Scientist: The target is the phosphocarrier protein HPr from Gammaproteobacteria.

Target sequence: MPAREITIINKLGLHARAAAKFVGVASCYSCDIGLGRSADQTVDGKSIMAVMMLAAGQGTTLHLKTEGQDAEKAMDALVALIENRFDEGE

Starting nanobody: EVQLVESGGGLVQPGGSLTLSCAASGSIPDDAYMAWYRQAPGKKRELVAGILTDGYAIYADSVKGRFTISRDNAKNSVYLQMNSLRAEDTAVYYCAVVEFGYPLKEHWGQGTLVTVSS

Computed backbone of the complex, before any changes:
């Protein structure tokens, strides 16, 4: 069961477009995806409302968990998206 | 009070097409997110497609290339064009609107049934 701490590095943080991109990537995988401010309290990473409610700005460290058949592929894709600043350039 | 009314569901043969529509009554912010979800019997509700006010759209992998989401901001309406339908697309389809204000608000329609069967 992949689990990782990942820091939000894009300037605008998990705003609406970034959250939509996260949910879009997450929705390509069948596994369960959890995202949260703590390892033991994660929200559904496939719900744009739940992701937005985290209110994660630049510099916020989040816990990302994936569980299921394609969990490792999902983790790699979501980490890559976050590390590429949600494709925002800054 | 925002109310969402879905239409366009029905029975269709495999390979067929169907267009779902959802109109939001009441006032919604210019930046509201609109989406279609679906729920098949015995399964979790899952995102089908979502669209931001500027037209940026996201799709579940299972529907990419077959479904197209669009919206008409003047009518507060969202549409789902479903092509190349398969039996696995059989589900109740729900319209959702998310307001990104403080607090965040989520509105749901009552659902429209799509059945893909010979």
């Amino acid at each position: 069961m992949p689990a990782r701490e990942i820091t939000i590095i894009n300037k605008l943080g998990l705003h609406a477009r970034a959250a939509a991109k996260f949910v879009g990537v997450a929705s390509c995988y069948s596994c369960d995806i959890g995202l949260g401010r703590s390892a033991d309290q994660t929200v559904d990473g496939k719900s744009i409302m739940a992701v937005m409610m985290l209110a994660a700005g630049q510099g916020t460290t989040l816990h990302l968990k994936t569980e299921g058949q394609d969990a490792e592929k999902a983790m790699d894709a979501l980490v890559a998206l976050i590390e590429n600043r949600f494709d925002e350039g800054e | 009070e925002v109310q969402l009314v879905e239409s366009g569901g029905g029975l269709v043969q495999p390979g067929g097409s169907l267009t779902l529509s959802c109109a939001a009554s009441g006032s919604i912010p210019d930046d509201a997110y609109m989406a279609w979800y679906r729920q098949a019997p015995g399964k979790k509700r899952e995102l089908v497609a979502g669209i931001l006010t500027d037209g940026y759209a996201i799709y579940a992998d299972s529907v990419k290339g077959r479904f197209t989401i669009s919206r008409d901001n003047a009518k507060n309406s969202v549409y789902l064009q479903m092509n190349s339908l398969r039996a696995e697309d059989t589900a109740v389809y729900y319209c959702a609107v998310v307001e990104f204000g403080y607090p965040l608000k989520e509105h749901w329609g009552q659902g429209t049934l799509v059945t893909v069967s010979s």

Colleague: The structures and binding effects, however plausible, are only predictions and have not been measured.

Scientist: What does Y102E do? The binder's Y102, in CDR3, has no consistent contact with the target.

Colleague: Predicted binding is improved, and this mutant becomes the template for further substitutions. E102 finds no lasting partner either, so the contacts don't explain the gain.

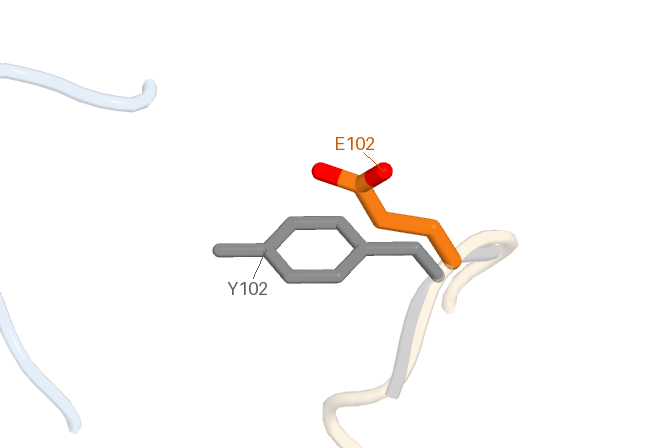
Y102E, with the old side chain gray and the new one orange; target residues, blue in close-ups, are too distant to be drawn here. Only one of the repeated predictions is pictured each time, with dashes for its possible hydrogen bonds; only those that persist from model to model count as bonds in the text.

Scientist: In CDR1, Y33 rests against the target's I48. What happens with Y33K?

Colleague: That mutant ranks far lower, and the template stays. No reliable bound arrangement emerges. A likely reason is that lysine removes a broad aromatic surface and brings a charge beside a hydrophobic side chain, where losing water is costly.

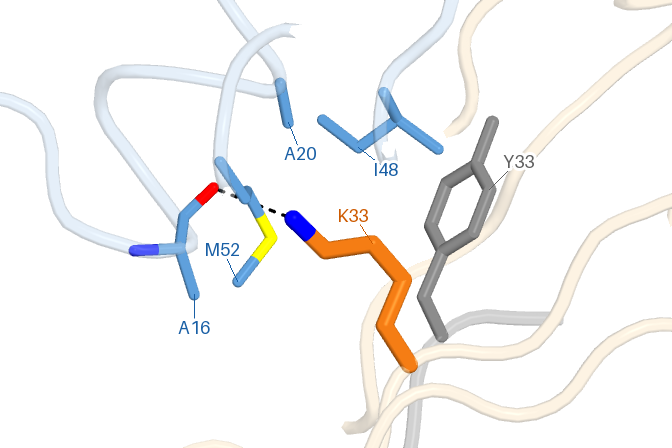
Y33K, shown with target residues A16, A20, I48 and M52.

Scientist: And L104M? That CDR3 leucine lies against the target's M49, M52 and M53.

Colleague: It is predicted to improve binding, so it joins Y102E in the template. M104 touches the same methionines, while the binder's V98 now meets M49 and its F100 recovers a contact with I48 seen in the starting design. Methionine is unbranched and more flexible than leucine, which may let the loop settle more closely on this nonpolar helical patch.

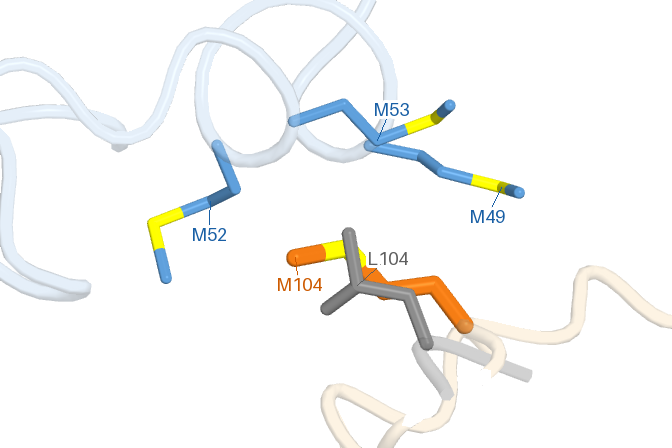
L104M beside the target's M49, M52 and M53.

Scientist: L52, in CDR2, contacts A16, R17 and A20 on a target helix. How does L52F fare?

Colleague: Predicted binding is sharply reduced, so we keep leucine. The mutant can't be placed on the target with confidence. Both side chains are hydrophobic, so I suspect shape: small alanines let a partner come close to the helix, perhaps leaving too little room for a rigid ring.

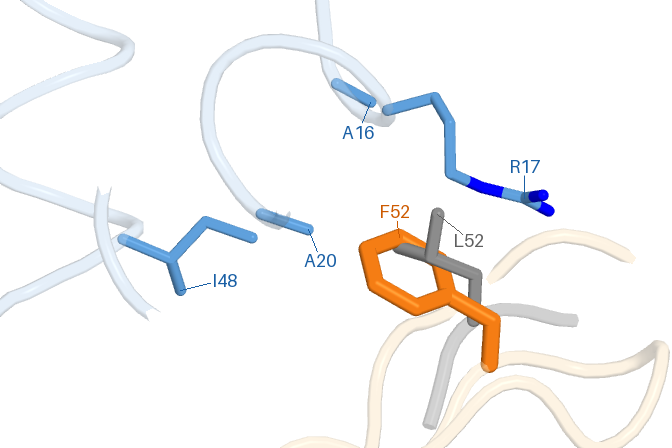
L52F with the target's A16, R17, A20 and I48.

Scientist: What about reversing a charge with K105E? This CDR3 lysine only grazes the target's M49.

Colleague: Predicted binding is essentially unchanged, and the template retains K105. Glutamate brushes M49 just as lightly. The position probably lies at the edge of the interface, where neither charge has much to interact with.

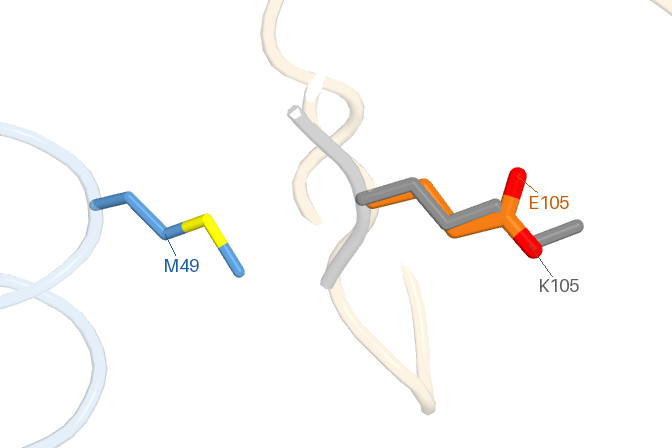
K105E near the target's M49.

Scientist: Back at the binder's L52, which sits against the target's A16, R17 and A20, what does L52Y give?

Colleague: It ranks far below the template and is set aside. As with phenylalanine, there is no dependable model of the complex. The two results suggest that the ring's bulk is the difficulty, with or without a hydroxyl.

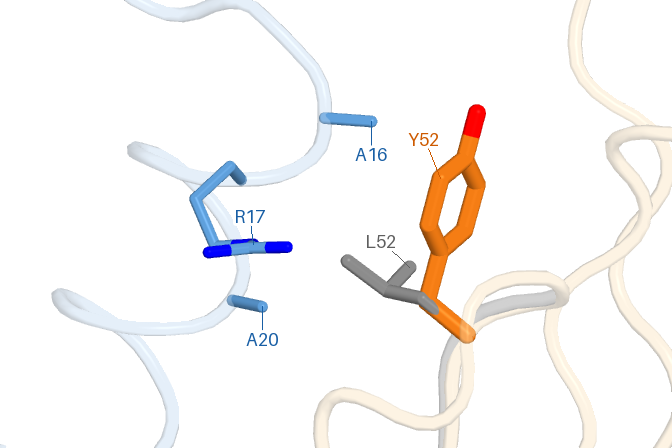
L52Y laid onto the template's pose, with target residues A16, R17 and A20.

Scientist: A32, in CDR1, makes no regular contact with the target. How does A32N compare?

Colleague: This mutant ranks higher, so the template now carries A32N+Y102E+L104M. N32 has no persistent target contact either, and the binder's F100 loses its contact with I48. Asparagine might influence the loop's shape through local hydrogen bonds, but the contacts leave the improvement unexplained.

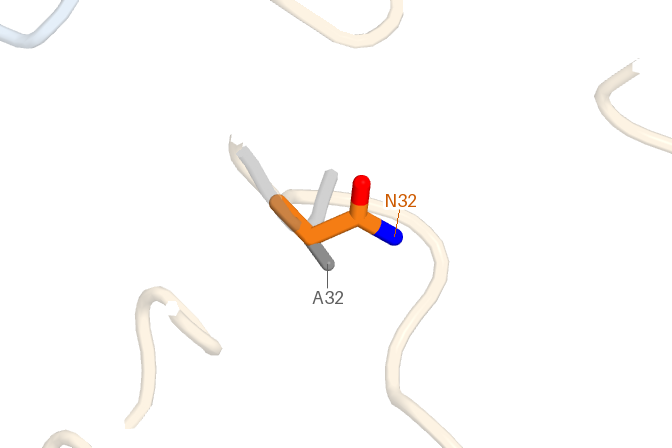
A32N, with no target residue near enough to be drawn.

Scientist: The binder's D54, in CDR2, forms a salt bridge with the target's R17. Where does D54K rank?

Colleague: Far lower, so the template stays as it is. No convincing complex is modelled, probably because lysine replaces the attraction to R17 with repulsion between two positive charges.

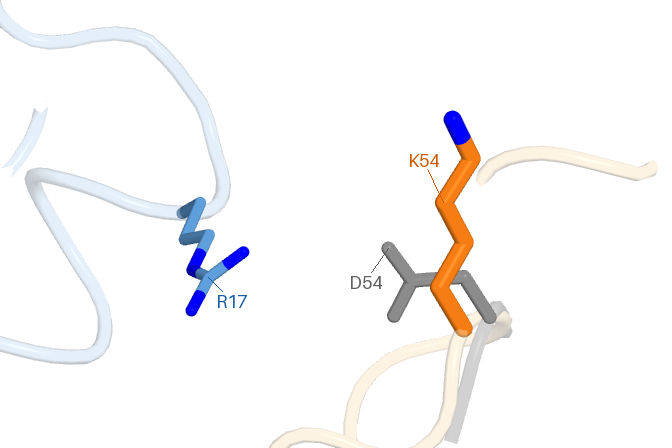
D54K with the target's R17.

Scientist: With N32 next door in the binder, what does Y33K do? The tyrosine still leans on the target's I48.

Colleague: It is again predicted to impair binding severely, and Y33 stays. The bound position is once more uncertain. The new neighbour apparently does nothing to make a charge acceptable in place of the ring.

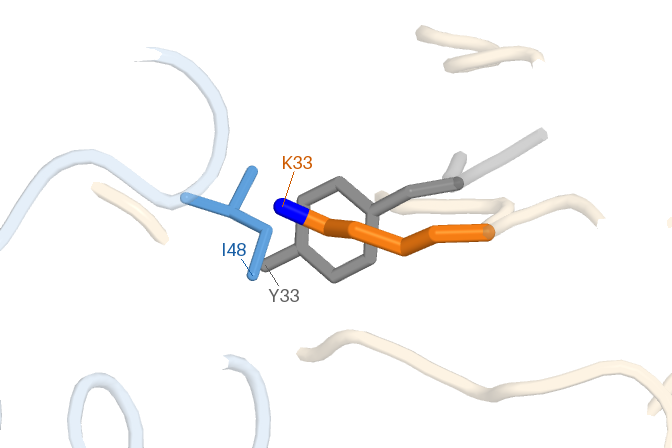
Y33K next to the target's I48.

Scientist: And Y33N, putting an uncharged residue in place of that tyrosine against I48?

Colleague: Predicted binding is greatly reduced, so the substitution is dropped. This mutant also lacks a trustworthy placement. Charge alone therefore can't account for the losses here. More likely, I48 needs a sizeable nonpolar face, which neither lysine nor the short, polar asparagine supplies.

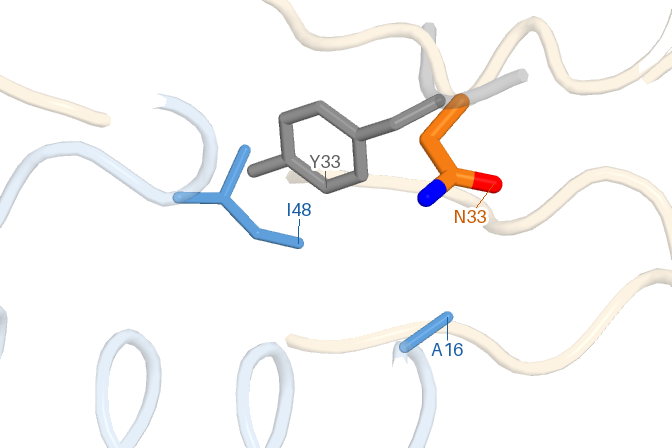
Y33N laid onto the template's pose, with the target's A16 and I48.

Scientist: F100, in CDR3, touches the target's A16 and M52. What comes of F100Q?

Colleague: It ranks much lower, and phenylalanine is retained. Q100 still reaches M52 but no longer meets A16. The ring seems to bridge nonpolar groups from two helical stretches of the target, a job for which a narrower, polar side chain is poorly suited.

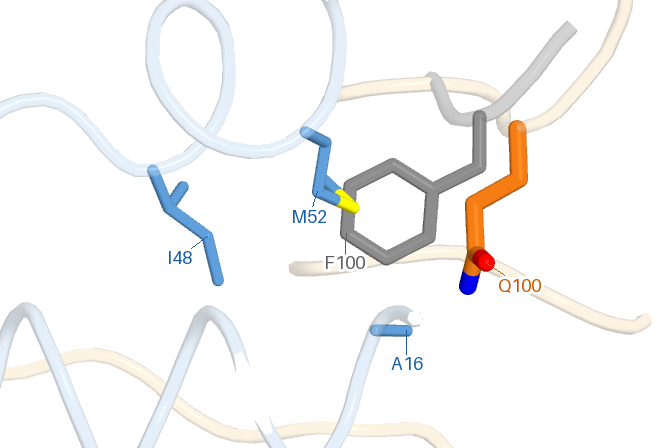
F100Q among the target's A16, I48 and M52.

Scientist: How does K105E behave on the present template, where the lysine still just skims the target's M49?

Colleague: The two rank about level, so K105 remains. E105 makes the same glancing contact, which again suggests that the sign of the charge matters little here.

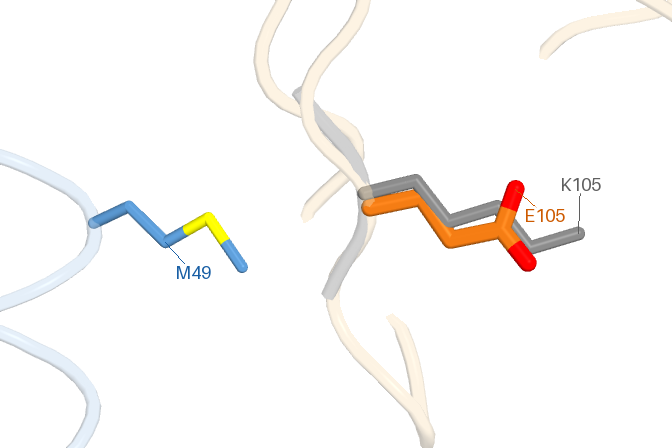
K105E alongside target residue M49.

Scientist: The binder's D54 pairs with the target's R17. What is the effect of D54Q?

Colleague: Predicted binding is strongly reduced, and we keep aspartate. Q54 has no sustained target contact. Unlike lysine, glutamine is neutral, so losing the salt bridge appears costly even without repulsion.

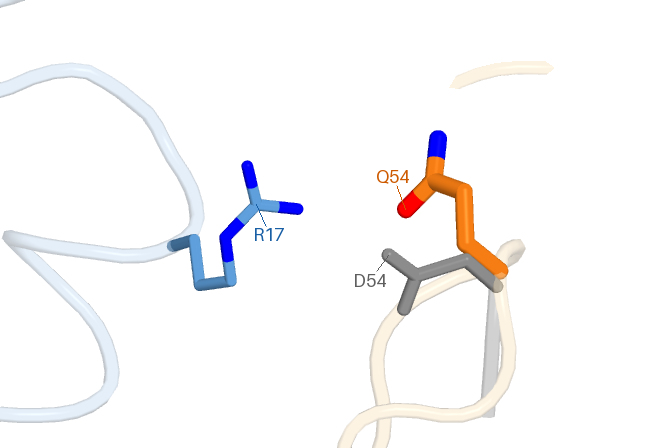
D54Q beside the target's R17.

Scientist: What about Y33W, at the tyrosine that contacts the target's I48?

Colleague: Predicted binding is about unchanged, so the template keeps Y33. W33 touches A20 as well as I48, and the binder's F100 regains I48, yet these additions bring no clear benefit. Taken with lysine and asparagine, this suggests that the position needs an aromatic face and that either ring will serve.

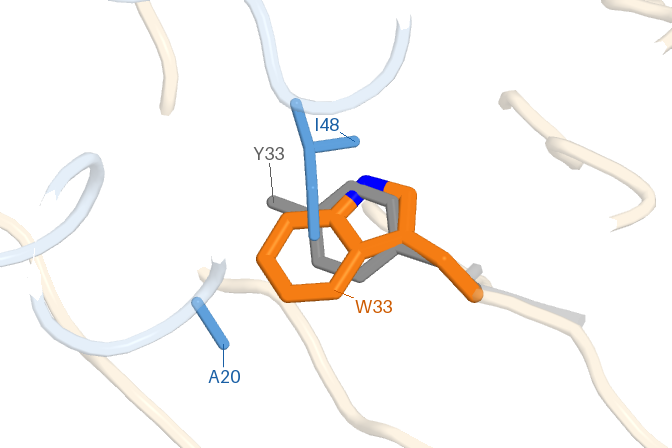
Y33W with the target's A20 and I48.

Scientist: Y56, in CDR2, lies along the target's R17, A20 and K21. How does Y56A do?

Colleague: It is predicted to impair binding heavily and is not carried forward. No binding geometry can be assigned with confidence. Arginine and lysine have long hydrocarbon stems on which a ring can rest, and alanine is probably too short to cover them.

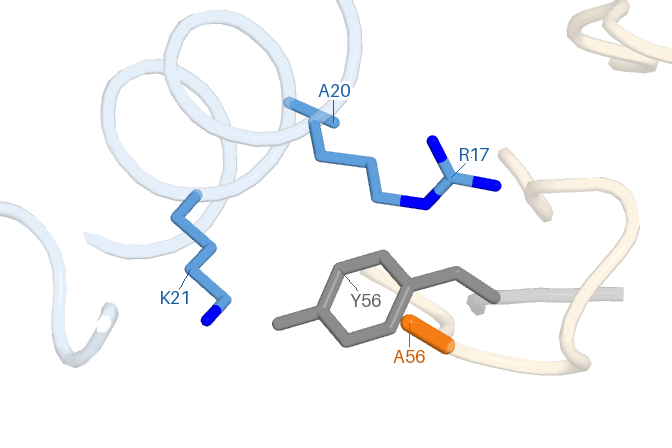
Y56A with the target's R17, A20 and K21.

Scientist: And Y56W, replacing the same ring on R17, A20 and K21?

Colleague: That ranks far lower, leaving Y56 in place. W56 reaches the same target residues, but the binder's L52 loses A16 and A20. The larger ring may keep its own contacts at the cost of lifting its neighbour off the helix.

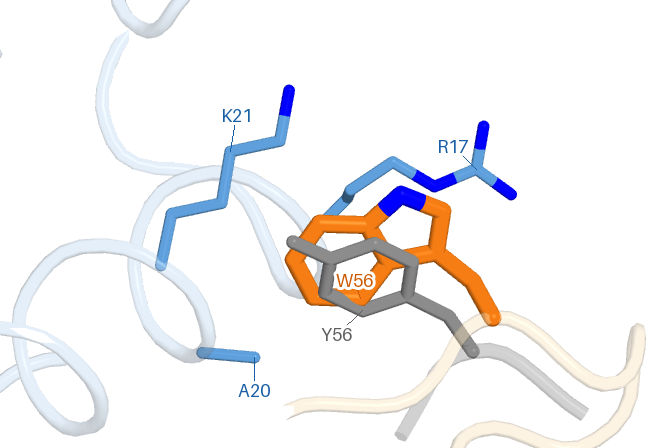
Y56W against target residues R17, A20 and K21.

Scientist: Which design is best overall?

Colleague: The template with A32N+Y102E+L104M, which ranks far higher than the start and has a confidently predicted interface.

Final sequence: EVQLVESGGGLVQPGGSLTLSCAASGSIPDDNYMAWYRQAPGKKRELVAGILTDGYAIYADSVKGRFTISRDNAKNSVYLQMNSLRAEDTAVYYCAVVEFGEPMKEHWGQGTLVTVSS

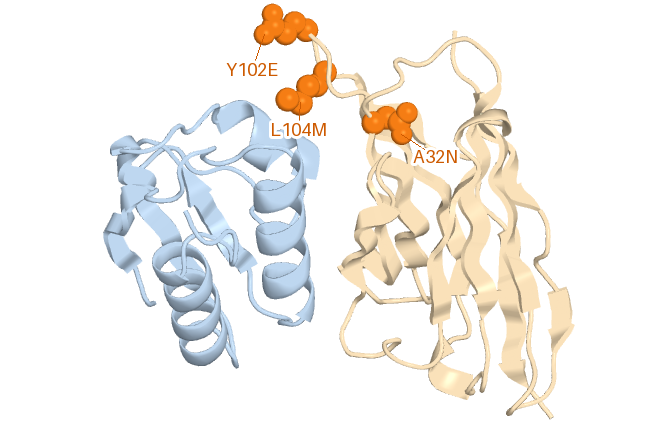
The whole final complex, with the target pale blue, the binder pale orange and the side chains that differ from the start as orange spheres.

Scientist: So what does this target want from a binder?

Colleague: The predictions favor well-fitted nonpolar contacts on its helices, plus an acidic partner for R17. In the binder's CDR2, that means aspartate at 54, leucine at 52 against A16, R17 and A20, and tyrosine at 56 along R17, A20 and K21. They also favor tyrosine or tryptophan at 33 against I48, phenylalanine at 100 across A16 and M52, and flexible methionine at 104 on M49, M52 and M53. The binder's N32 and E102 are preferred without any clear contact.

Other modelled contacts, such as the binder's K44 pairing with the target's D32 and the binder's I58 resting on A20, V23 and G24, are untested. The substitutions to avoid are lysine or asparagine at 33, glutamine at 100, aromatic rings at 52, loss of the negative charge at 54, and a much smaller or bulkier side chain at 56.